# Substitutions in a nanobody against a Kocuria palustris S-layer homology protein

The starting design was a 124-residue nanobody (VHH) modelled against an S-layer homology domain-containing protein from Kocuria palustris.

Target sequence, possibly a single domain: GWSDGTFRPNENIHRDAMAAVAYRMAGSPAYTPPRVSPYRDVAPGSQFYKEITWARSQGLLTGWADGTFRPTADIDRNATAALLYRMSGSPAYTA

Starting nanobody: QVQLQESGGGLVQAGGSLRLSCAASGRIDSDYVMGWFRQAPGKEREFVATVVLIFDITVYADFVKGRFTLSRDNAKNMVYLQMNSLKPEDTAVYYCGAFSLYSYSGSYDNFDYWGQGTQVTVSS

A model of the two together, with the target as the first chain:
Amino acid sequence: GWSDGTFRPNENIHRDAMAAVAYRMAGSPAYTPPRVSPYRDVAPGSQFYKEITWARSQGLLTGWADGTFRPTADIDRNATAALLYRMSGSPAYTA
Amino acid sequence: QVQLQESGGGLVQAGGSLRLSCAASGRIDSDYVMGWFRQAPGKEREFVATVVLIFDITVYADFVKGRFTLSRDNAKNMVYLQMNSLKPEDTAVYYCGAFSLYSYSGSYDNFDYWGQGTQVTVSS
Repeated sequence: GWSDGTFRPNENIHRDAMAAVAYRMAGSPAYTPPRVSPYRDVAPGSQFYKEITWARSQGLLTGWADGTFRPTADIDRNATAALLYRMSGSPAYTA
Repeated sequence: QVQLQESGGGLVQAGGSLRLSCAASGRIDSDYVMGWFRQAPGKEREFVATVVLIFDITVYADFVKGRFTLSRDNAKNMVYLQMNSLKPEDTAVYYCGAFSLYSYSGSYDNFDYWGQGTQVTVSS
């Protein structure tokens, strides 16, 4: 069976990858990202640009006051759980 | 590496209930997301519900509106979808899907693994 004892210690997910996880969990809903990035450190056309801007639009992952998203910063287990909990209370998602 | 098998579909009258099961086997553990999707004839596959196994956090599509409940049995590697108050528009093939939290797969538009599907038909 699967249990908490199988969680990988010290394995972190980058914030940009976490946006992609959230997007897939929501069923990869139809979404057109903005032509101009809301973040100084995330260019349009970058690998996770769609997912990052979608997560921002849903209030799931937001940036800092300096206008950055910090896509390669790690997100720890507690922050991951908090994001996912917010998803469980968010408006419904459709593919 | 991961195999998924759905069961529990069938014919039911409007207002009725069904419980779908998804048996997971292979190299799957608690760092996976599992979920249910459905596809009616001529339509795109539609998100129903997902759960992150390690955190037991579930996300539902809006059309569910409390009618469906995702649950699981960790000892049996099973995920369930309890479907109540079924409507004719719930008629579809229901699929179980899965992906790992820590895998950077190349497909962000879809889950990495899918079952074969189980038919649910709701008559009026």

Numbering runs sequentially along each chain, not by an antibody scheme. All structures and outcomes here were predicted, not measured, and real binding may differ.

The nanobody gathered framework and loop residues, including A24, I28, M34 and L53, around the target's W2. In CDR2, V52, F55 and I57 covered a helical surface around target L84. CDR3 reached from target R8 to K50, with binder F99, N110, F111 and D112 converging on target R24.

## Variant 1: I57K

Lysine replaced CDR2's I57, which lay against target A81, L84 and Y85. The variant ranked worse than the starting design and could not be placed reliably on the target. A charged side chain probably suited this nonpolar helix face poorly.

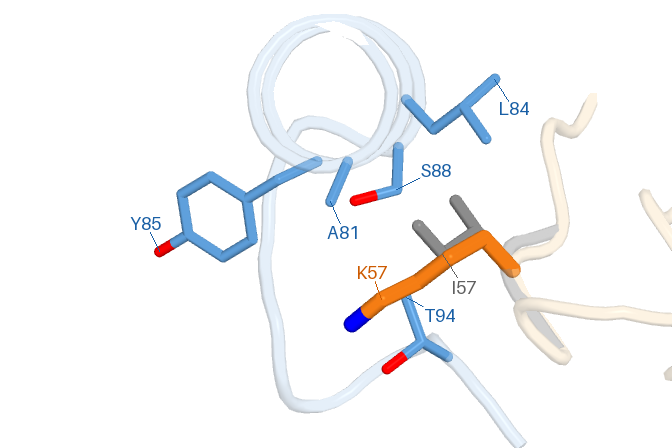
I57K near target A81, L84 and Y85, with the old side chain gray, the new one orange and target residues blue. Here and below, any dashes link polar atoms that lie close in one sampled model; the text goes by what most predictions agree on, which may be fewer bonds.

## Variant 2: D109V and D112T

Two CDR3 aspartates changed together. D109 had a backbone hydrogen bond to target S28 and a salt bridge to K50, while D112 paired with target R24. The result was expected to be a weaker binder, and its pose was uncertain. Losing charge partners for basic target residues may have hurt, though neither substitution was isolated.

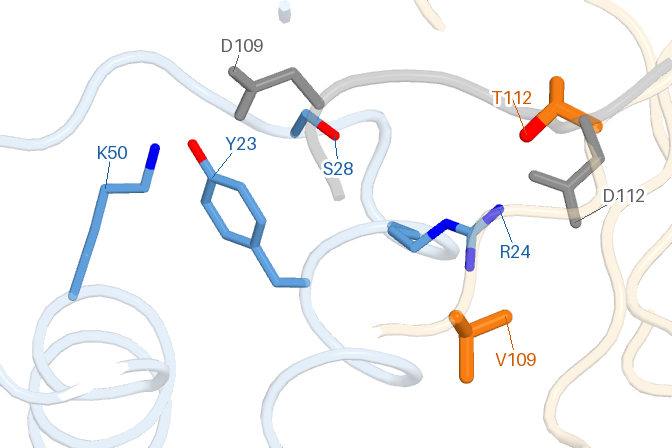
D109V and D112T laid onto the earlier pose, beside target R24, S28 and K50.

## Variant 3: D112W

Here only the binder's D112 changed, from the salt-bridge partner of target R24 to tryptophan. This ranked below the starting design, with no dependable pose. An indole can stack on arginine, but here it apparently did not make up for the negative charge.

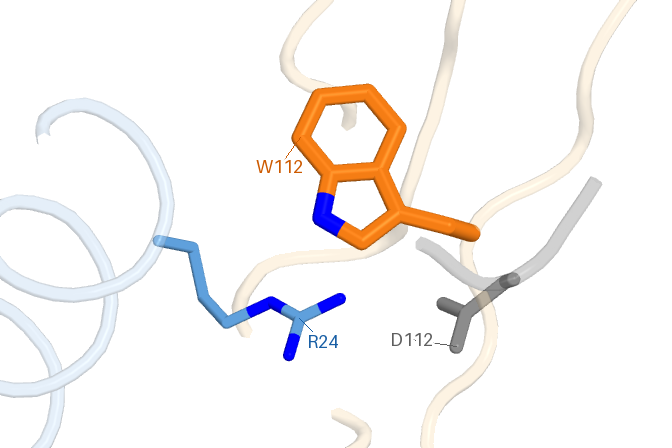
D112W beside target R24.

## Variant 4: T50W and F99E

CDR2's T50 touched target M25 and hydrogen-bonded to its backbone, and CDR3's F99 rested on target V21 and R24. Replacing both gave a worse ranking and left the placement unresolved. Tryptophan may have crowded a small polar site, or glutamate may have given up useful nonpolar contact.

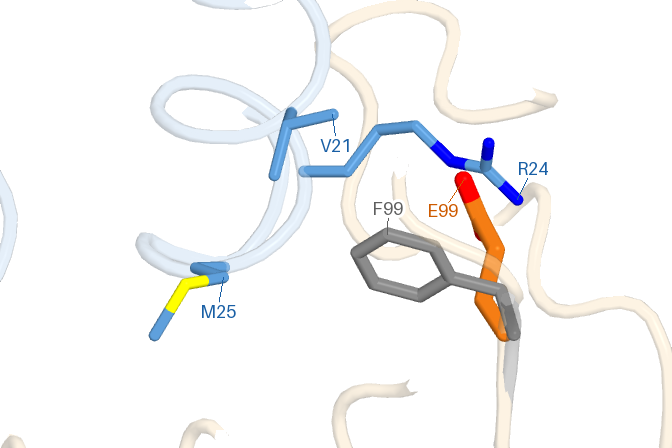
F99E laid onto the earlier pose, with target V21, R24 and M25.

## Variant 5: D31N and Y102S

In CDR1, D31 formed a salt bridge with target R8, and CDR3's Y102 lay across target R8, E11 and I13. The double substitution was predicted to weaken binding. No trustworthy pose emerged, and the cost could have come from the lost charge, the lost ring or both.

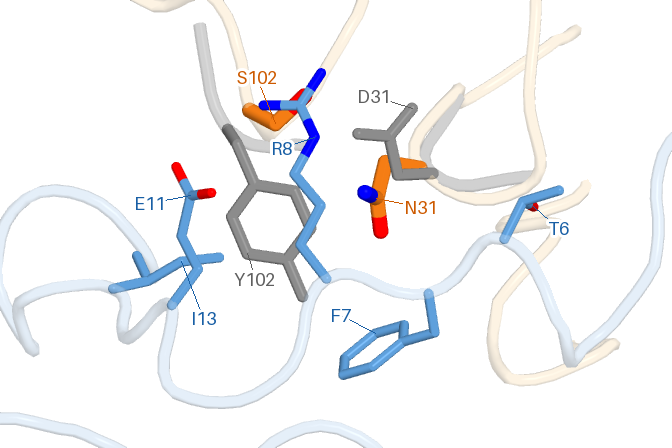
Y102S and D31N laid onto the earlier pose, near target R8, E11 and I13.

## Variant 6: F99H and N110Q

Both CDR3 positions met target R24: F99 pressed against it and V21, while N110 made a backbone hydrogen bond. The variant ranked worse, so the starting design remained the running best. The new contacts were uncertain, but a more polar ring or a longer amide could have disturbed the fit around that arginine.

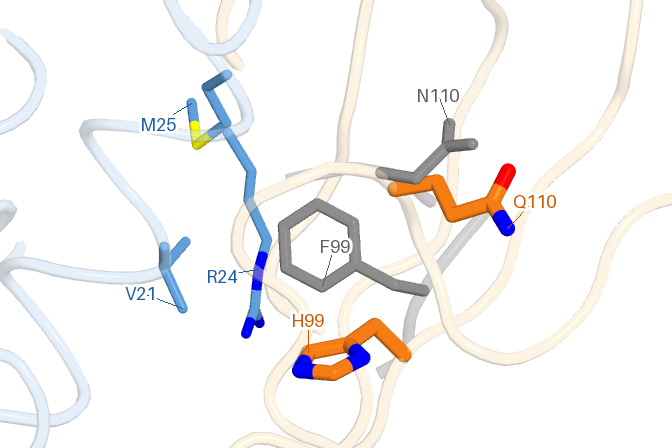
F99H and N110Q with target V21, R24 and M25.

## Variant 7: I54S

CDR2's I54, which leaned on target F7, became serine. This variant ranked better and became the running best. S54 made a backbone hydrogen bond to target R77, suggesting that a smaller, polar residue let the loop settle against the helix.

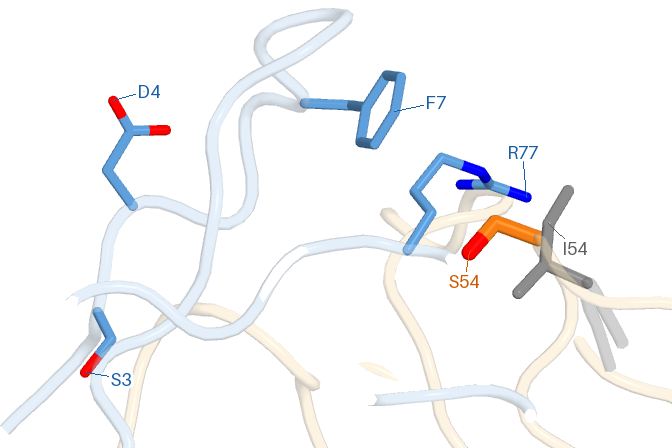
I54S among target S3, D4, F7 and R77.

## Variant 8: D31E and F99Y

With I54S carried forward, the binder's D31 only grazed target R8, while F99 still covered target V21 and R24. Lengthening the acid and adding a hydroxyl to the ring gave an expected weaker binder than the running best. Without a reliable pose, neither conservative change could be singled out.

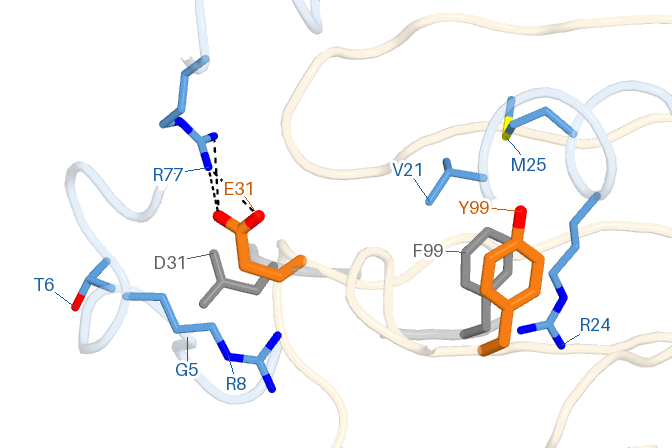
F99Y and D31E with target R8, V21 and R24.

## Variant 9: V33R

Arginine replaced CDR1's V33, a neighbour of target M25. The variant ranked far worse and had no convincing placement. A long, charged side chain probably could not fit where compact valine had met the methionine.

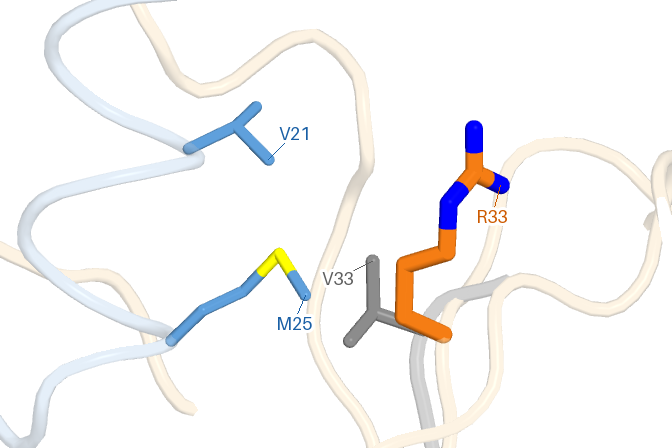
V33R laid onto the earlier pose, beside target V21 and M25.

## Variant 10: D31N

The binder's D31, in marginal contact with target R8, became asparagine, this time with binder Y102 intact. The variant was expected to be a far stronger binder and became the running best.

N31 only brushed target T6, F7 and R8. Elsewhere, binder S30 gained a hydrogen bond to the backbone of target G5, and binder V59 gained contact with target Y93. The neutral amide may have helped indirectly, since its own contacts did not explain so large a gain. This cast suspicion on Y102S in variant 5, although that variant also lacked I54S.

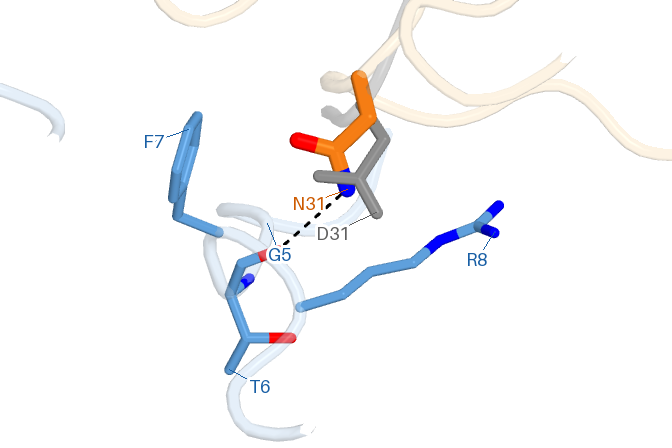
D31N alongside target G5, T6, F7 and R8.

## Variant 11: Y102R

In the design carrying I54S and D31N, arginine replaced Y102, whose ring spanned target R8, E11 and I13. The ranking was worse.

R102 touched target E11 and hydrogen-bonded to its backbone, but no longer covered R8 or I13. Binder V79 gained contact with target W2, while binder D29 lost a salt bridge to target R8 and binder V59 left target Y93. Arginine seemed unable to reproduce the ring's broad coverage.

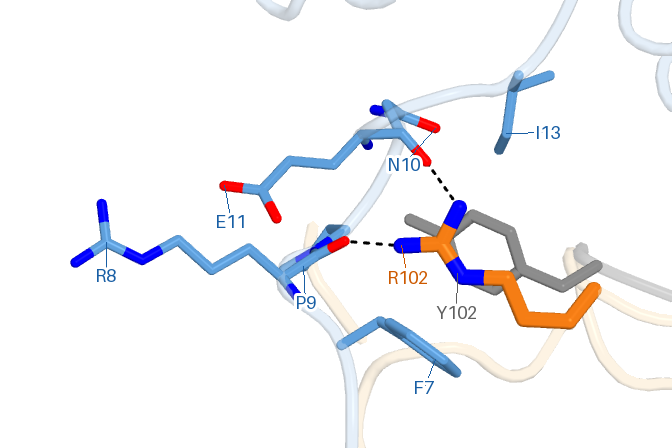
Y102R near target R8, E11 and I13.

## Variant 12: Y108F

This substitution removed the hydroxyl from CDR3's Y108, which by then only skimmed target Y23, R24 and S28. A far weaker binder was predicted, with an unresolved pose. Such faint original contacts did not explain the size of the loss.

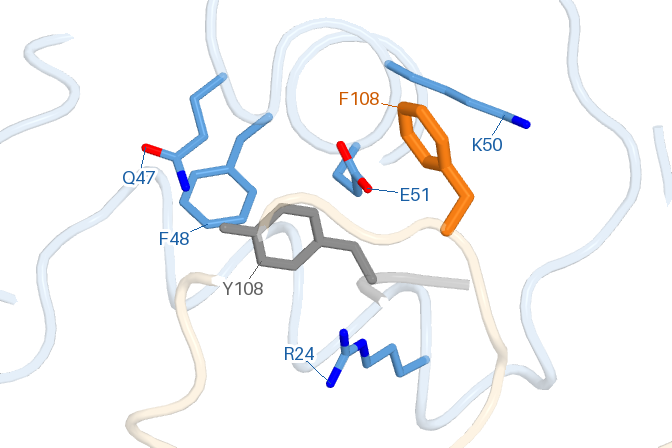
Y108F with target R24, F48 and K50.

## Variant 13: Y102V

Valine took the place of the binder's Y102 over target R8, E11 and I13. It ranked far worse than the running best. V102 retained contact only with target E11, probably because it was too short to span the patch.

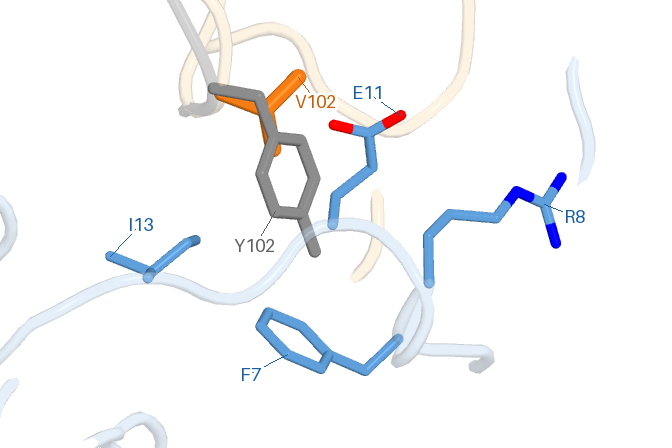
Y102V beside target R8, E11 and I13.

## Variant 14: D109I

The binder's D109 had a backbone hydrogen bond to target S28 and a salt bridge to K50, but also sat near the like-charged target E51. With isoleucine there, the design ranked far worse and could not be positioned with confidence. Any relief from repulsion was apparently outweighed by putting a nonpolar group among charges.

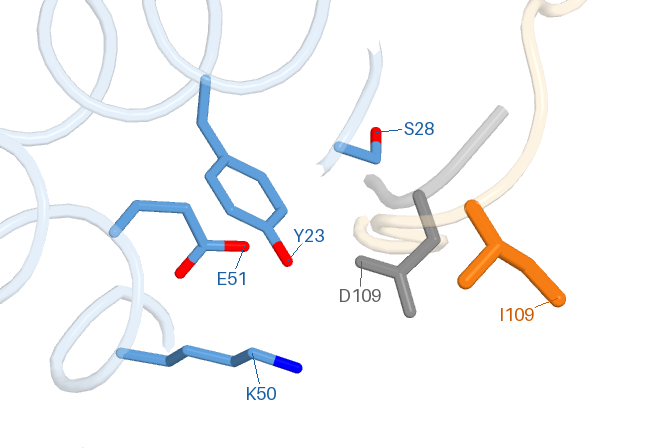
D109I near target S28, K50 and E51.

## Variant 15: Y102I

Isoleucine was next to replace the binder's Y102 against target R8, E11 and I13. The variant was expected to bind more weakly. I102 held no consistent contact, binder D29 lost its salt bridge to target R8, and binder N77 lost contact with target G1. Hydrophobicity alone seemed a poor substitute for tyrosine's shape and reach.

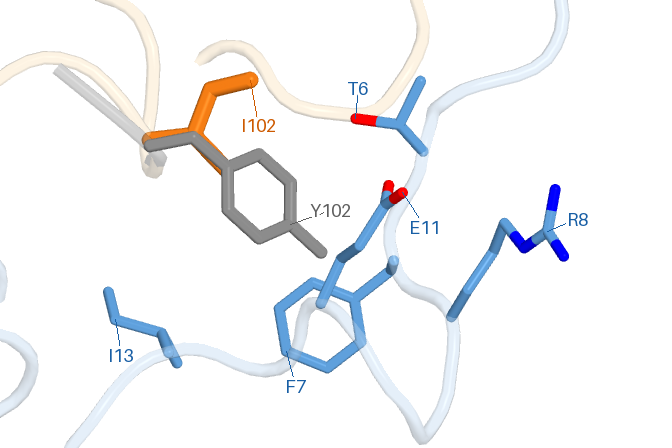
Y102I with target R8, E11 and I13.

## Variant 16: T58P and Y108R

CDR2's T58 lightly touched target S88, and CDR3's Y108 was at the fringe of target Y23, R24 and S28. Together the substitutions ranked better, and both entered the running best.

P58 still only grazed target S88, and R108 had no persistent contact. Binder D29, S30 and V59 lost their respective contacts with target R8, G5 and Y93, so contacts did not account for the gain. Proline may have stiffened the backbone, or arginine may have suited an exposed position, but their effects were not separated. Given this result, Y108F could not be read as showing an essential hydroxyl.

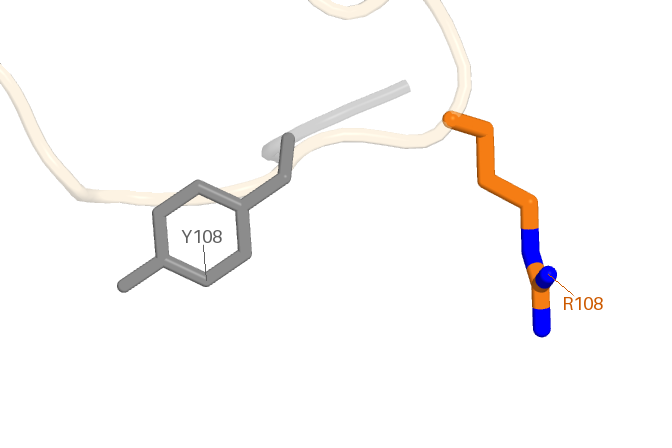
Y108R with the old binder laid onto the new pose and no target residue close enough to draw.

## Variant 17: V52M and S100L

CDR2's V52 sat against target M25 and L84, while CDR3's S100 scarcely reached target R8. The pair ranked about level with the running best and was not kept.

M52 added target M18 and T80 to valine's contacts, and L100 just brushed target R24. Binder Y102 exchanged a hydrogen bond to the backbone of target E11 for one to N10 and stopped resting on R8, while binder L101 lost target I13. The gains and losses may have cancelled.

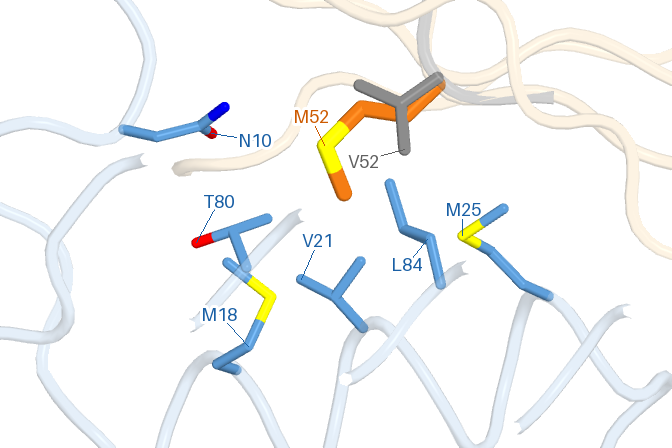
V52M among target M18, M25, T80 and L84.

## The final design

The best design overall was variant 16, carrying D31N, I54S, T58P and Y108R. It ranked far better than the start, and its interface was predicted with confidence.

Final nanobody: QVQLQESGGGLVQAGGSLRLSCAASGRIDSNYVMGWFRQAPGKEREFVATVVLSFDIPVYADFVKGRFTLSRDNAKNMVYLQMNSLKPEDTAVYYCGAFSLYSYSGSRDNFDYWGQGTQVTVSS

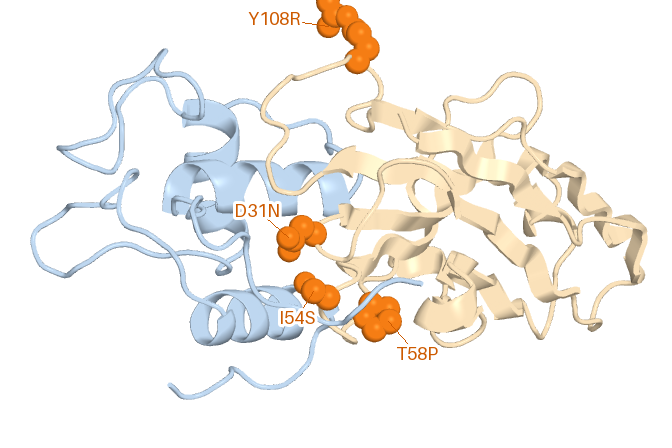
The final complex, with the target pale blue, the binder pale orange and side chains that differ from the start as orange spheres.

## What this target wants from a binder

The predictions favored nonpolar side chains on the target's helices: compact binder V33 against target M25, and binder V52, F55 and I57 around target L84. Positive charges at binder positions 33 and 57 were disfavored. Target W2 stayed surrounded by binder A24, I28, M34, L53, N74, N77 and V79, though no substitution tested these positions.

In CDR3, the predictions favored tyrosine at 102, spanning target R8, E11 and I13, over arginine or branched aliphatic residues. They also favored aspartate at 112, opposite target R24. Aspartate outranked isoleucine at binder position 109, although it was not among the final contacts. Every variant that changed binder T50, F99 or N110 ranked worse, but each carried a second substitution, so the case for keeping them was less direct.

The predicted gains came from asparagine at binder position 31, serine at 54, and proline at 58 together with arginine at 108. Lightly engaged positions offered the most room, though Y108F showed that they could also be sensitive. Overall, the predictions favored adjusting those edges while preserving the nonpolar core, the ring at binder position 102 and the salt bridge to target R24.